The binder covers a patch on a protein-tyrosine-phosphatase from Neisseriaceae, where loops bearing tryptophans and histidines meet a helical stretch with exposed acidic side chains. It is a 78-residue minibinder that lays its first two helices across this surface. Nothing here is measured at the bench: all structures and outcomes are computed predictions.

Target sequence: MSPQPTKILFVCLGNICRSPLAEYLCRSMAQARDLPVETASAGTSGWHDGEGMHCGSLEILDAEGIESQGFVSRRLRNQDFAAHDYLLAMDDDNLAEMERRFGRHPGKMFNITRLLSPRRHSHVPDPWYTGNFRETRDILTACCTALLDRLAAGKPLLPPEKG

Starting binder: GPTPEEPFRANRLETQLYRTLNPRGKKLLMEAYNAAMQGGDPRAAYEIYREMARDPNLTPEQRESIEWLIRYYRAQFQ

Predicted structure:
């Protein structure tokens, strides 16, 4: 009776600011809605492999009551493509690197902000550079809400008309 | 592409401190981070870390990290 969970990998550059925040926000939101979703995250670089989540993202999760013990930053691996149903990039540079590794798969790998309708953002801002984790959290929350709404409705994540 | 080593080390130390400081220390750390990163005010961050360094209950590892961060932020406005 248990449905197979939808497996989602969130991908950013360093896997310490944006994609870990997305992983934990989405997991918490899915759990609250009793949706069968499993989340993970990875980086396109290995710059922070083995490190913990950035303190700015930890502060956001702490304030929202979301536990993140055990998170360890890691780079994207070849097996990640087959292991997940969707690989969602935080920006177009992340997506380009994923496409270099796995080829183009627009229904499975895409920029997460394409989930917004209208698409008010071209990317999830990198708070490593902006310093603004709340802005990043707000955009990720909107993206994850749209994602989970479509999954709950049994719809594909992106409309077929996107080109 | 490669990035400067010092901001990477600052990130590691601030994340380690966040994970190990008590709630008051976490709040001060984030105030320092936000002053530097959002406010463009490394002097304010420096002053906050100096106040944190006065806590007698810091572990040796926490003290070493805070002392490095004091020097790191001082260098940005001197």
């Amino acid at each position: 009776m248990s449905p197979q969970p939808t497996k989602i990998l969130f991908v950013c550059l360093g896997n310490i600011c944006r994609s870990p925040l997305a992983e934990y926000l989405c997991r918490s939101m899915a759990q609250a809605r009793d949706l069968p979703v499993e989340t993970a995250s990875a980086g396109t670089s290995g710059w922070h492999d083995g490190e913990g989540m950035h303190c700015g993202s930890l502060e956001i999760l702490d304030a929202e009551g979301i536990e993140s013990q055990g998170f360890v930053s890691r780079r994207l691996r070849n097996q990640d493509f087959a292991a997940h149903d969707y690989l969602l990039a935080m920006d177009d540079d992340n997506l380009a690197e994923m496409e270099r590794r796995f080829g183009r798969h627009p229904g499975k790998m895409f920029n997460i902000t394409r989930l917004l309708s209208p698409r008010r953002h071209s990317h999830v801002p990198d708070p490593w550079y902006t310093g603004n984790f709340r802005e990043t959290r707000d955009i990720l929350t909107a993206c994850c809400t749209a994602l989970l709404d479509r999954l709950a409705a049994g719809k594909p994540l992106l409309p077929p008309e996107k080109g | 592409g490669p990035t400067p080593e010092e901001p990477f080390r600052a990130n590691r130390l601030e994340t380690q401190l966040y994970r190990t400081l008590n709630p008051r220390g976490k709040k001060l750390l984030m105030e320092a981070y936000n002053a530097a990163m959002q406010g463009g005010d490394p002097r304010a961050a420096y002053e906050i870390y100096r106040e944190m360094a006065r806590d007698p209950n810091l572990t040796p590892e926490q003290r070493e990290s805070i002392e490095w961060l004091i020097r790191y932020y001082r260098a940005q406005f001197q």

The first variant alters the binder by L21M. Its predicted grip on the target is kept about as it was. Neither leucine nor methionine makes lasting contact with the target from this loop position, and the starting design remains the running best.

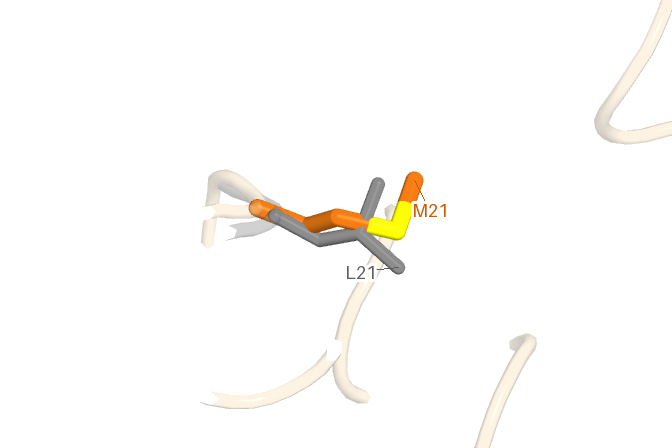
L21M, with no target residue near enough to draw; close-ups show the old side chain in gray, the new in orange and target residues in blue. These views use one predicted model apiece and draw its polar contacts as dashes; a bond that most other predictions lack is treated as absent in the text.

Predicted binding strength for the F8D, E14D, T15Q, Q38I variant seems far lower than for the running best. The model cannot place it reliably. Beforehand, binder Phe8 rests against target Trp47, His48 and Trp128, Glu14 grazes target Cys55, and Thr15 and Gln38 hydrogen-bond to the backbone of target Cys55 and Gly131, respectively. No single mutation can be blamed.

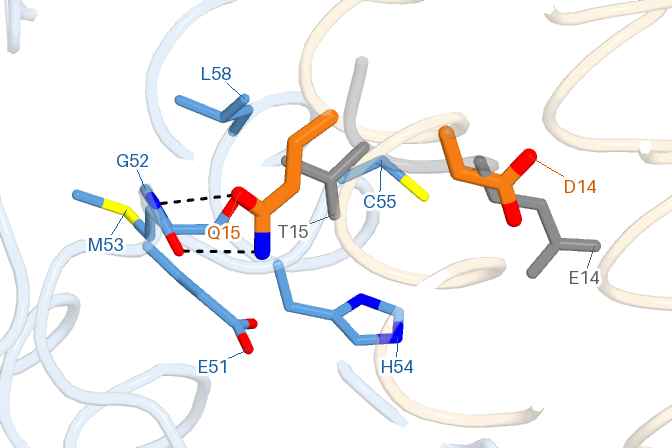
T15Q and E14D near target Glu51 to Cys55 and Leu58.

Once R19Q is made, the modelled interaction is strengthened. Arginine and glutamine both lie against target Leu58 from helix 1, so the contacts do not explain the gain; a shorter, neutral side chain may simply suit this hydrophobic neighbour. R19Q is carried forward.

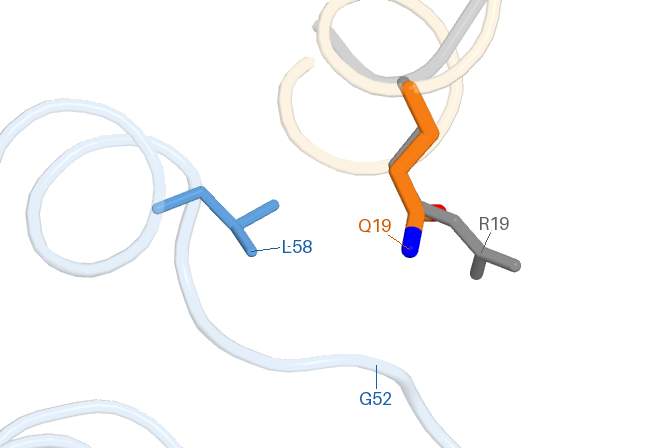
R19Q beside target Gly52 and Leu58.

The binder is altered by F8L, and its predicted grip is greatly loosened. Leucine still reaches target Trp128 but loses Trp47 and His48. The broad, flat phenyl ring probably spans this aromatic cluster in a way that a smaller, branched side chain cannot.

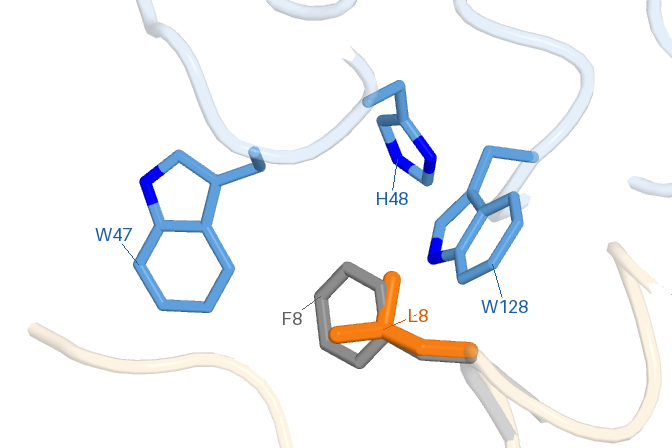
F8L among target Trp47, His48 and Trp128.

Computed binding strength for R12L seems lower than for the running best. Both side chains touch target Glu51 from helix 1. Arginine's positive charge plausibly complements that carboxylate better than leucine's hydrocarbon does, although no salt bridge is seen.

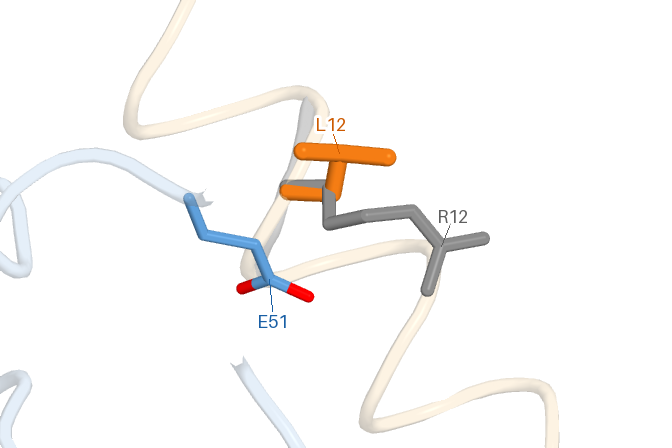
R12L next to target Glu51.

Once F8M, E14S, K26E and Y33R are made, the predicted interaction is severely undermined. No trustworthy docked structure emerges. The variant removes the Phe8 ring and also Tyr33, which packs from helix 2 against target His54 and Phe133. It shortens peripheral Glu14 and puts an acid where Lys26 brushes target Asp62. Lost aromatic packing and charge repulsion could both contribute.

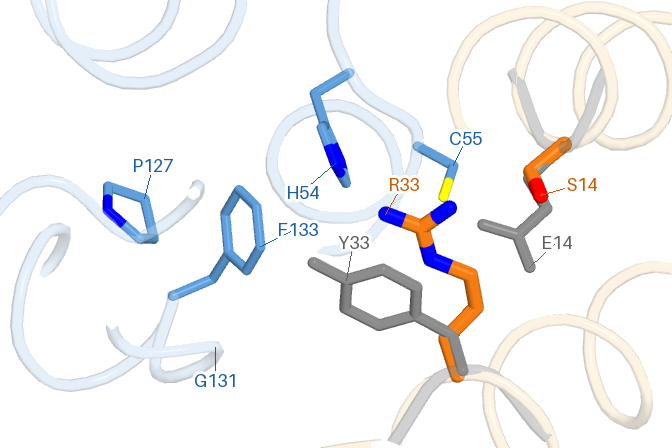
Y33R and E14S, overlaid on the earlier design's pose, with target His54, Cys55, Pro127, Gly131 and Phe133.

The binder is altered by E14Q, G25Q, K27Q and M30I, and its modelled grip is much loosened. Position 14 still skims target Cys55, while positions 25 and 27 stay clear of the target. Ile30 keeps methionine's contacts with target Cys55 and Glu59, but neighbouring binder Leu29 loses Cys55. Branching close to the backbone may shift helix 2, though this variant cannot isolate the cause.

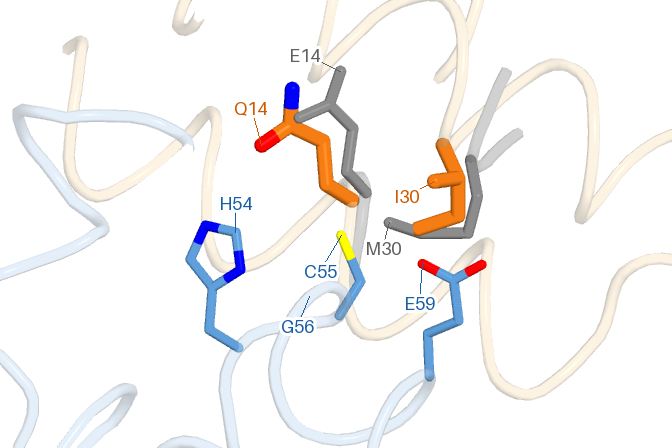
M30I and E14Q near target His54, Cys55, Gly56 and Glu59.

Predicted binding strength for T15I seems far lower than for the running best. Thr15 sits against target Gly52 and hydrogen-bonds to the Cys55 backbone; with isoleucine, the binder finds no dependable position. Both residues are beta-branched, so the missing hydroxyl and added bulk are the likely problems.

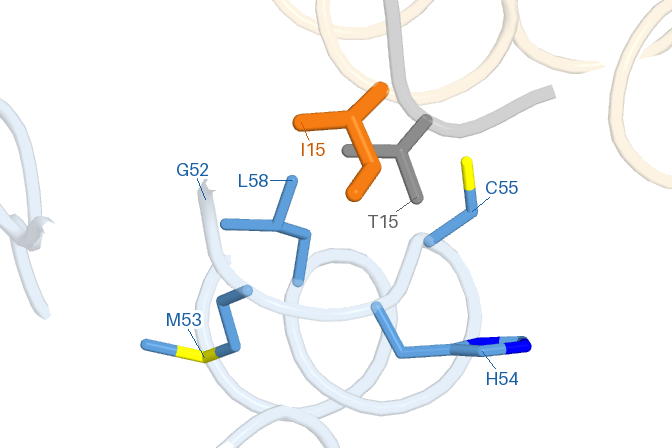
T15I beside target Gly52 to Cys55 and Leu58.

Once F8L, Y18H, M37V and Q38E are made, the computed interaction is badly undermined, and the binder's placement becomes uncertain. Tyr18 had lain along target Cys55, Leu58, Glu59 and Asp62, while Met37 skimmed the target loop at Gly131 and Gln38 bonded to its backbone. F8L is already costly alone, so little can be concluded about the other mutations.

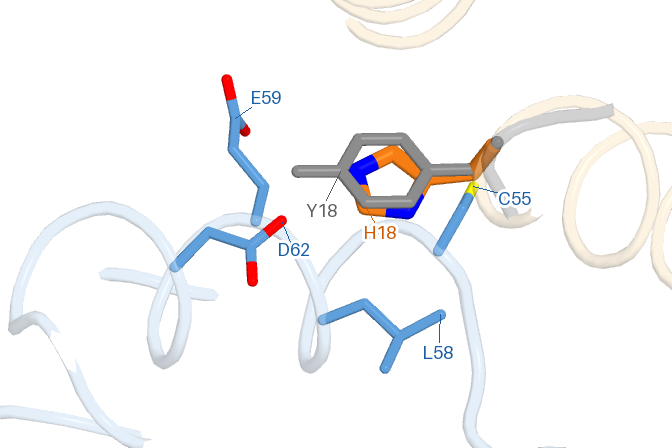
Y18H, overlaid on the earlier design's pose, with target Cys55, Leu58, Glu59 and Asp62.

The binder is altered by Y18L, and its predicted grip is sharply loosened. Again no reliable complex forms. Tyrosine's ring covers the face of the target helix while its hydroxyl hydrogen-bonds to target Asp62. Leucine offers less surface and no hydroxyl, and either loss could matter.

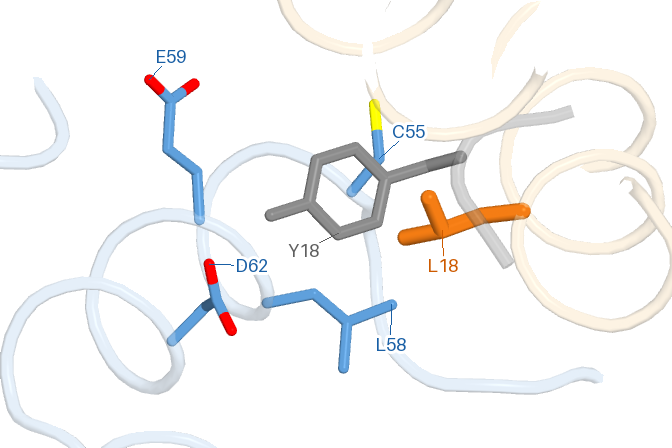
Y18L facing target Cys55, Leu58, Glu59 and Asp62.

Modelled binding strength for the P7F, L21M, G25Q, Q38R variant seems higher than for the running best. Phe7 packs against target Trp128, which proline only grazed. Arg38 gives up glutamine's hydrogen bond to target Gly131 but lies against Gly131 and Asn132. Met21 and Gln25 make no lasting target contact. Elsewhere, binder Asn11 settles against target His54, Met37 against Gly131, and Lys26 forms a salt bridge with Asp62. The added aromatic packing is an attractive explanation, but credit belongs to the set, and all four mutations are carried forward.

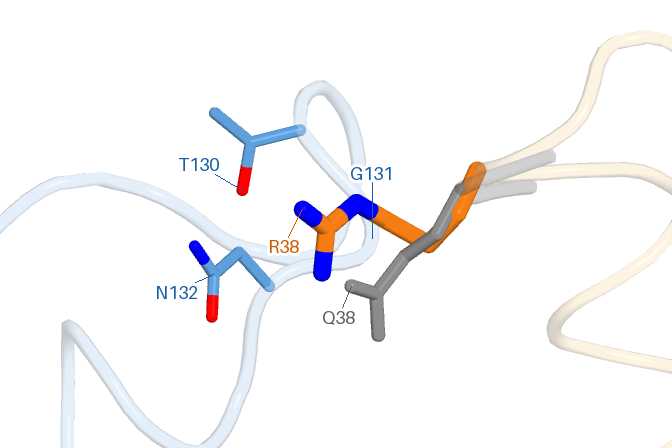
Q38R beside target Thr130, Gly131 and Asn132.

Once E14Q is made alone, the predicted interaction is strengthened. Glutamine, like glutamate, only brushes target Cys55, so the contacts offer no explanation. Removing a negative charge near an acidic surface might help. The mutation is kept, and its earlier appearance in a much weaker-modelled variant shows how a group can mask a useful change.

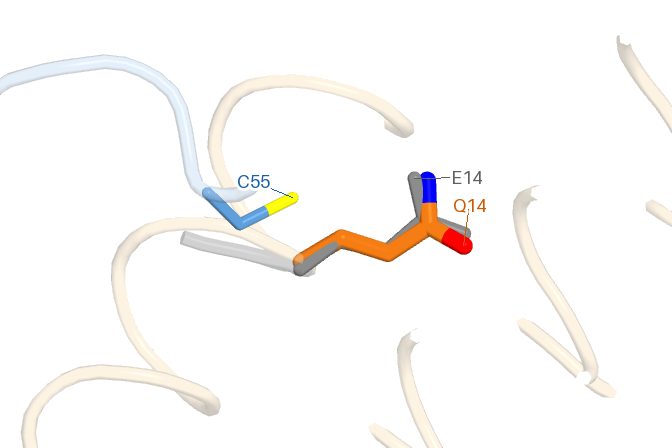
E14Q near target Cys55.

The binder is altered by N11I, and its computed grip is greatly loosened. Isoleucine still packs against target His54 and Trp128 but cannot make asparagine's hydrogen bond to His54. Binder Met37 also slips off target Gly131. The amide appears to set the fit in a way that hydrophobic contact cannot replace.

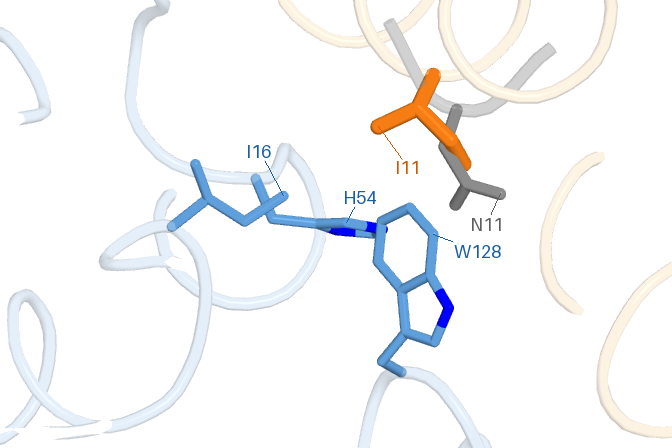
N11I with target Ile16, His54 and Trp128.

Predicted binding strength for the F7W, F8M, K26S, R38V variant seems far lower than for the running best. The model gives no credible arrangement. Both phenylalanines at target Trp128 are replaced, and the side chains that bridge to target Asp62 (Lys26) and now hydrogen-bond to the Thr130 backbone (Arg38) are removed. Their separate costs are unknown.

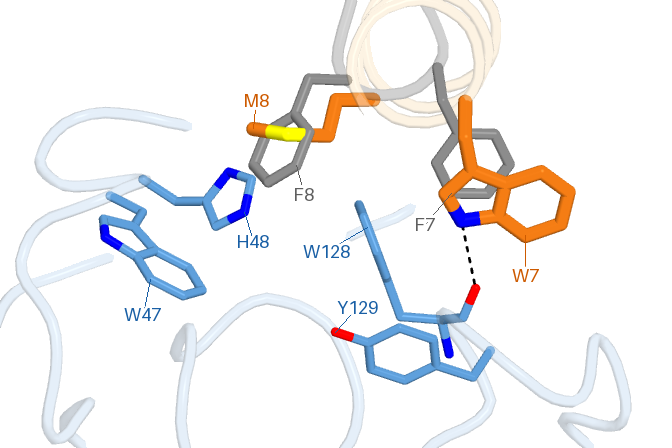
F8M and F7W among target Trp47, His48, Trp128 and Tyr129.

Once M37V is made, the modelled interaction is undermined. Methionine reaches from helix 2 to lie against target Gly131, whereas valine hardly meets it. Glycine has no side chain to close the gap, so the binder probably has to supply the length.

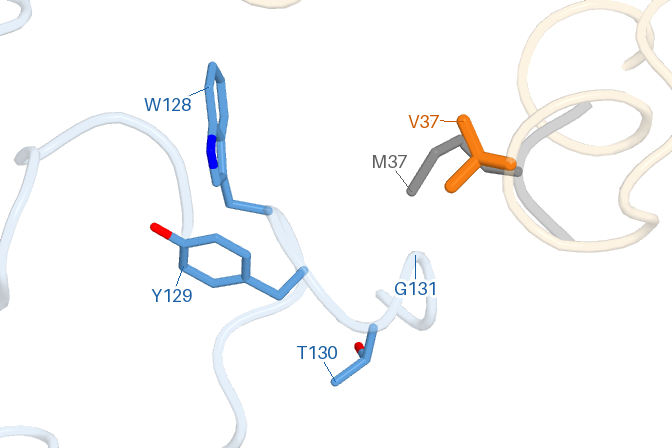
M37V near target Trp128, Tyr129, Thr130 and Gly131.

The best design overall carries P7F, E14Q, R19Q, L21M, G25Q and Q38R. It is predicted to bind far better than the start, with a confidently modelled interface.

Final binder: GPTPEEFFRANRLQTQLYQTMNPRQKKLLMEAYNAAMRGGDPRAAYEIYREMARDPNLTPEQRESIEWLIRYYRAQFQ

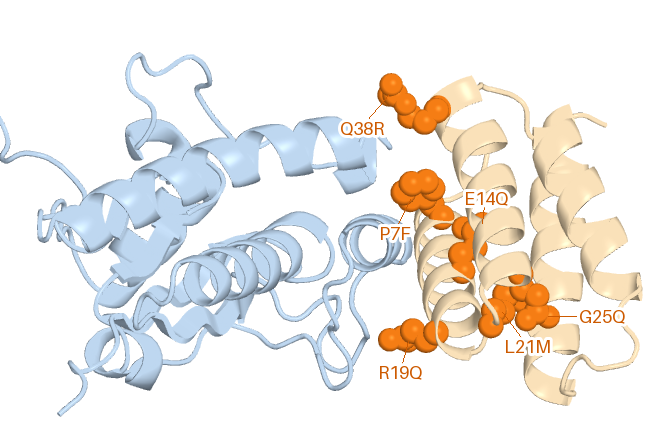
The whole final complex, with the target in pale blue, the binder in pale orange and side chains changed from the start as orange spheres.

For this target, the predictions favor aromatic packing combined with precisely placed hydrogen bonds. On binder helix 1, they favor Phe8 across target Trp47, His48 and Trp128, the Asn11 amide at His54, the small hydroxyl-bearing Thr15 at the Cys55 backbone, and Tyr18 along the helix ending at Asp62. Around these, they prefer arginine at binder position 12, neutral glutamine at 14 and 19, and methionine's reach at 37.

Binder Phe7, Lys26, Leu29, Met30, Tyr33 and Arg38 complete the modelled interface with aromatic, hydrophobic and basic side chains, though none is tested alone. The predictions argue against trading the ring at 8 or 18 for leucine, replacing the polar residues at 11, 12 or 15 with aliphatic ones, or shortening 37.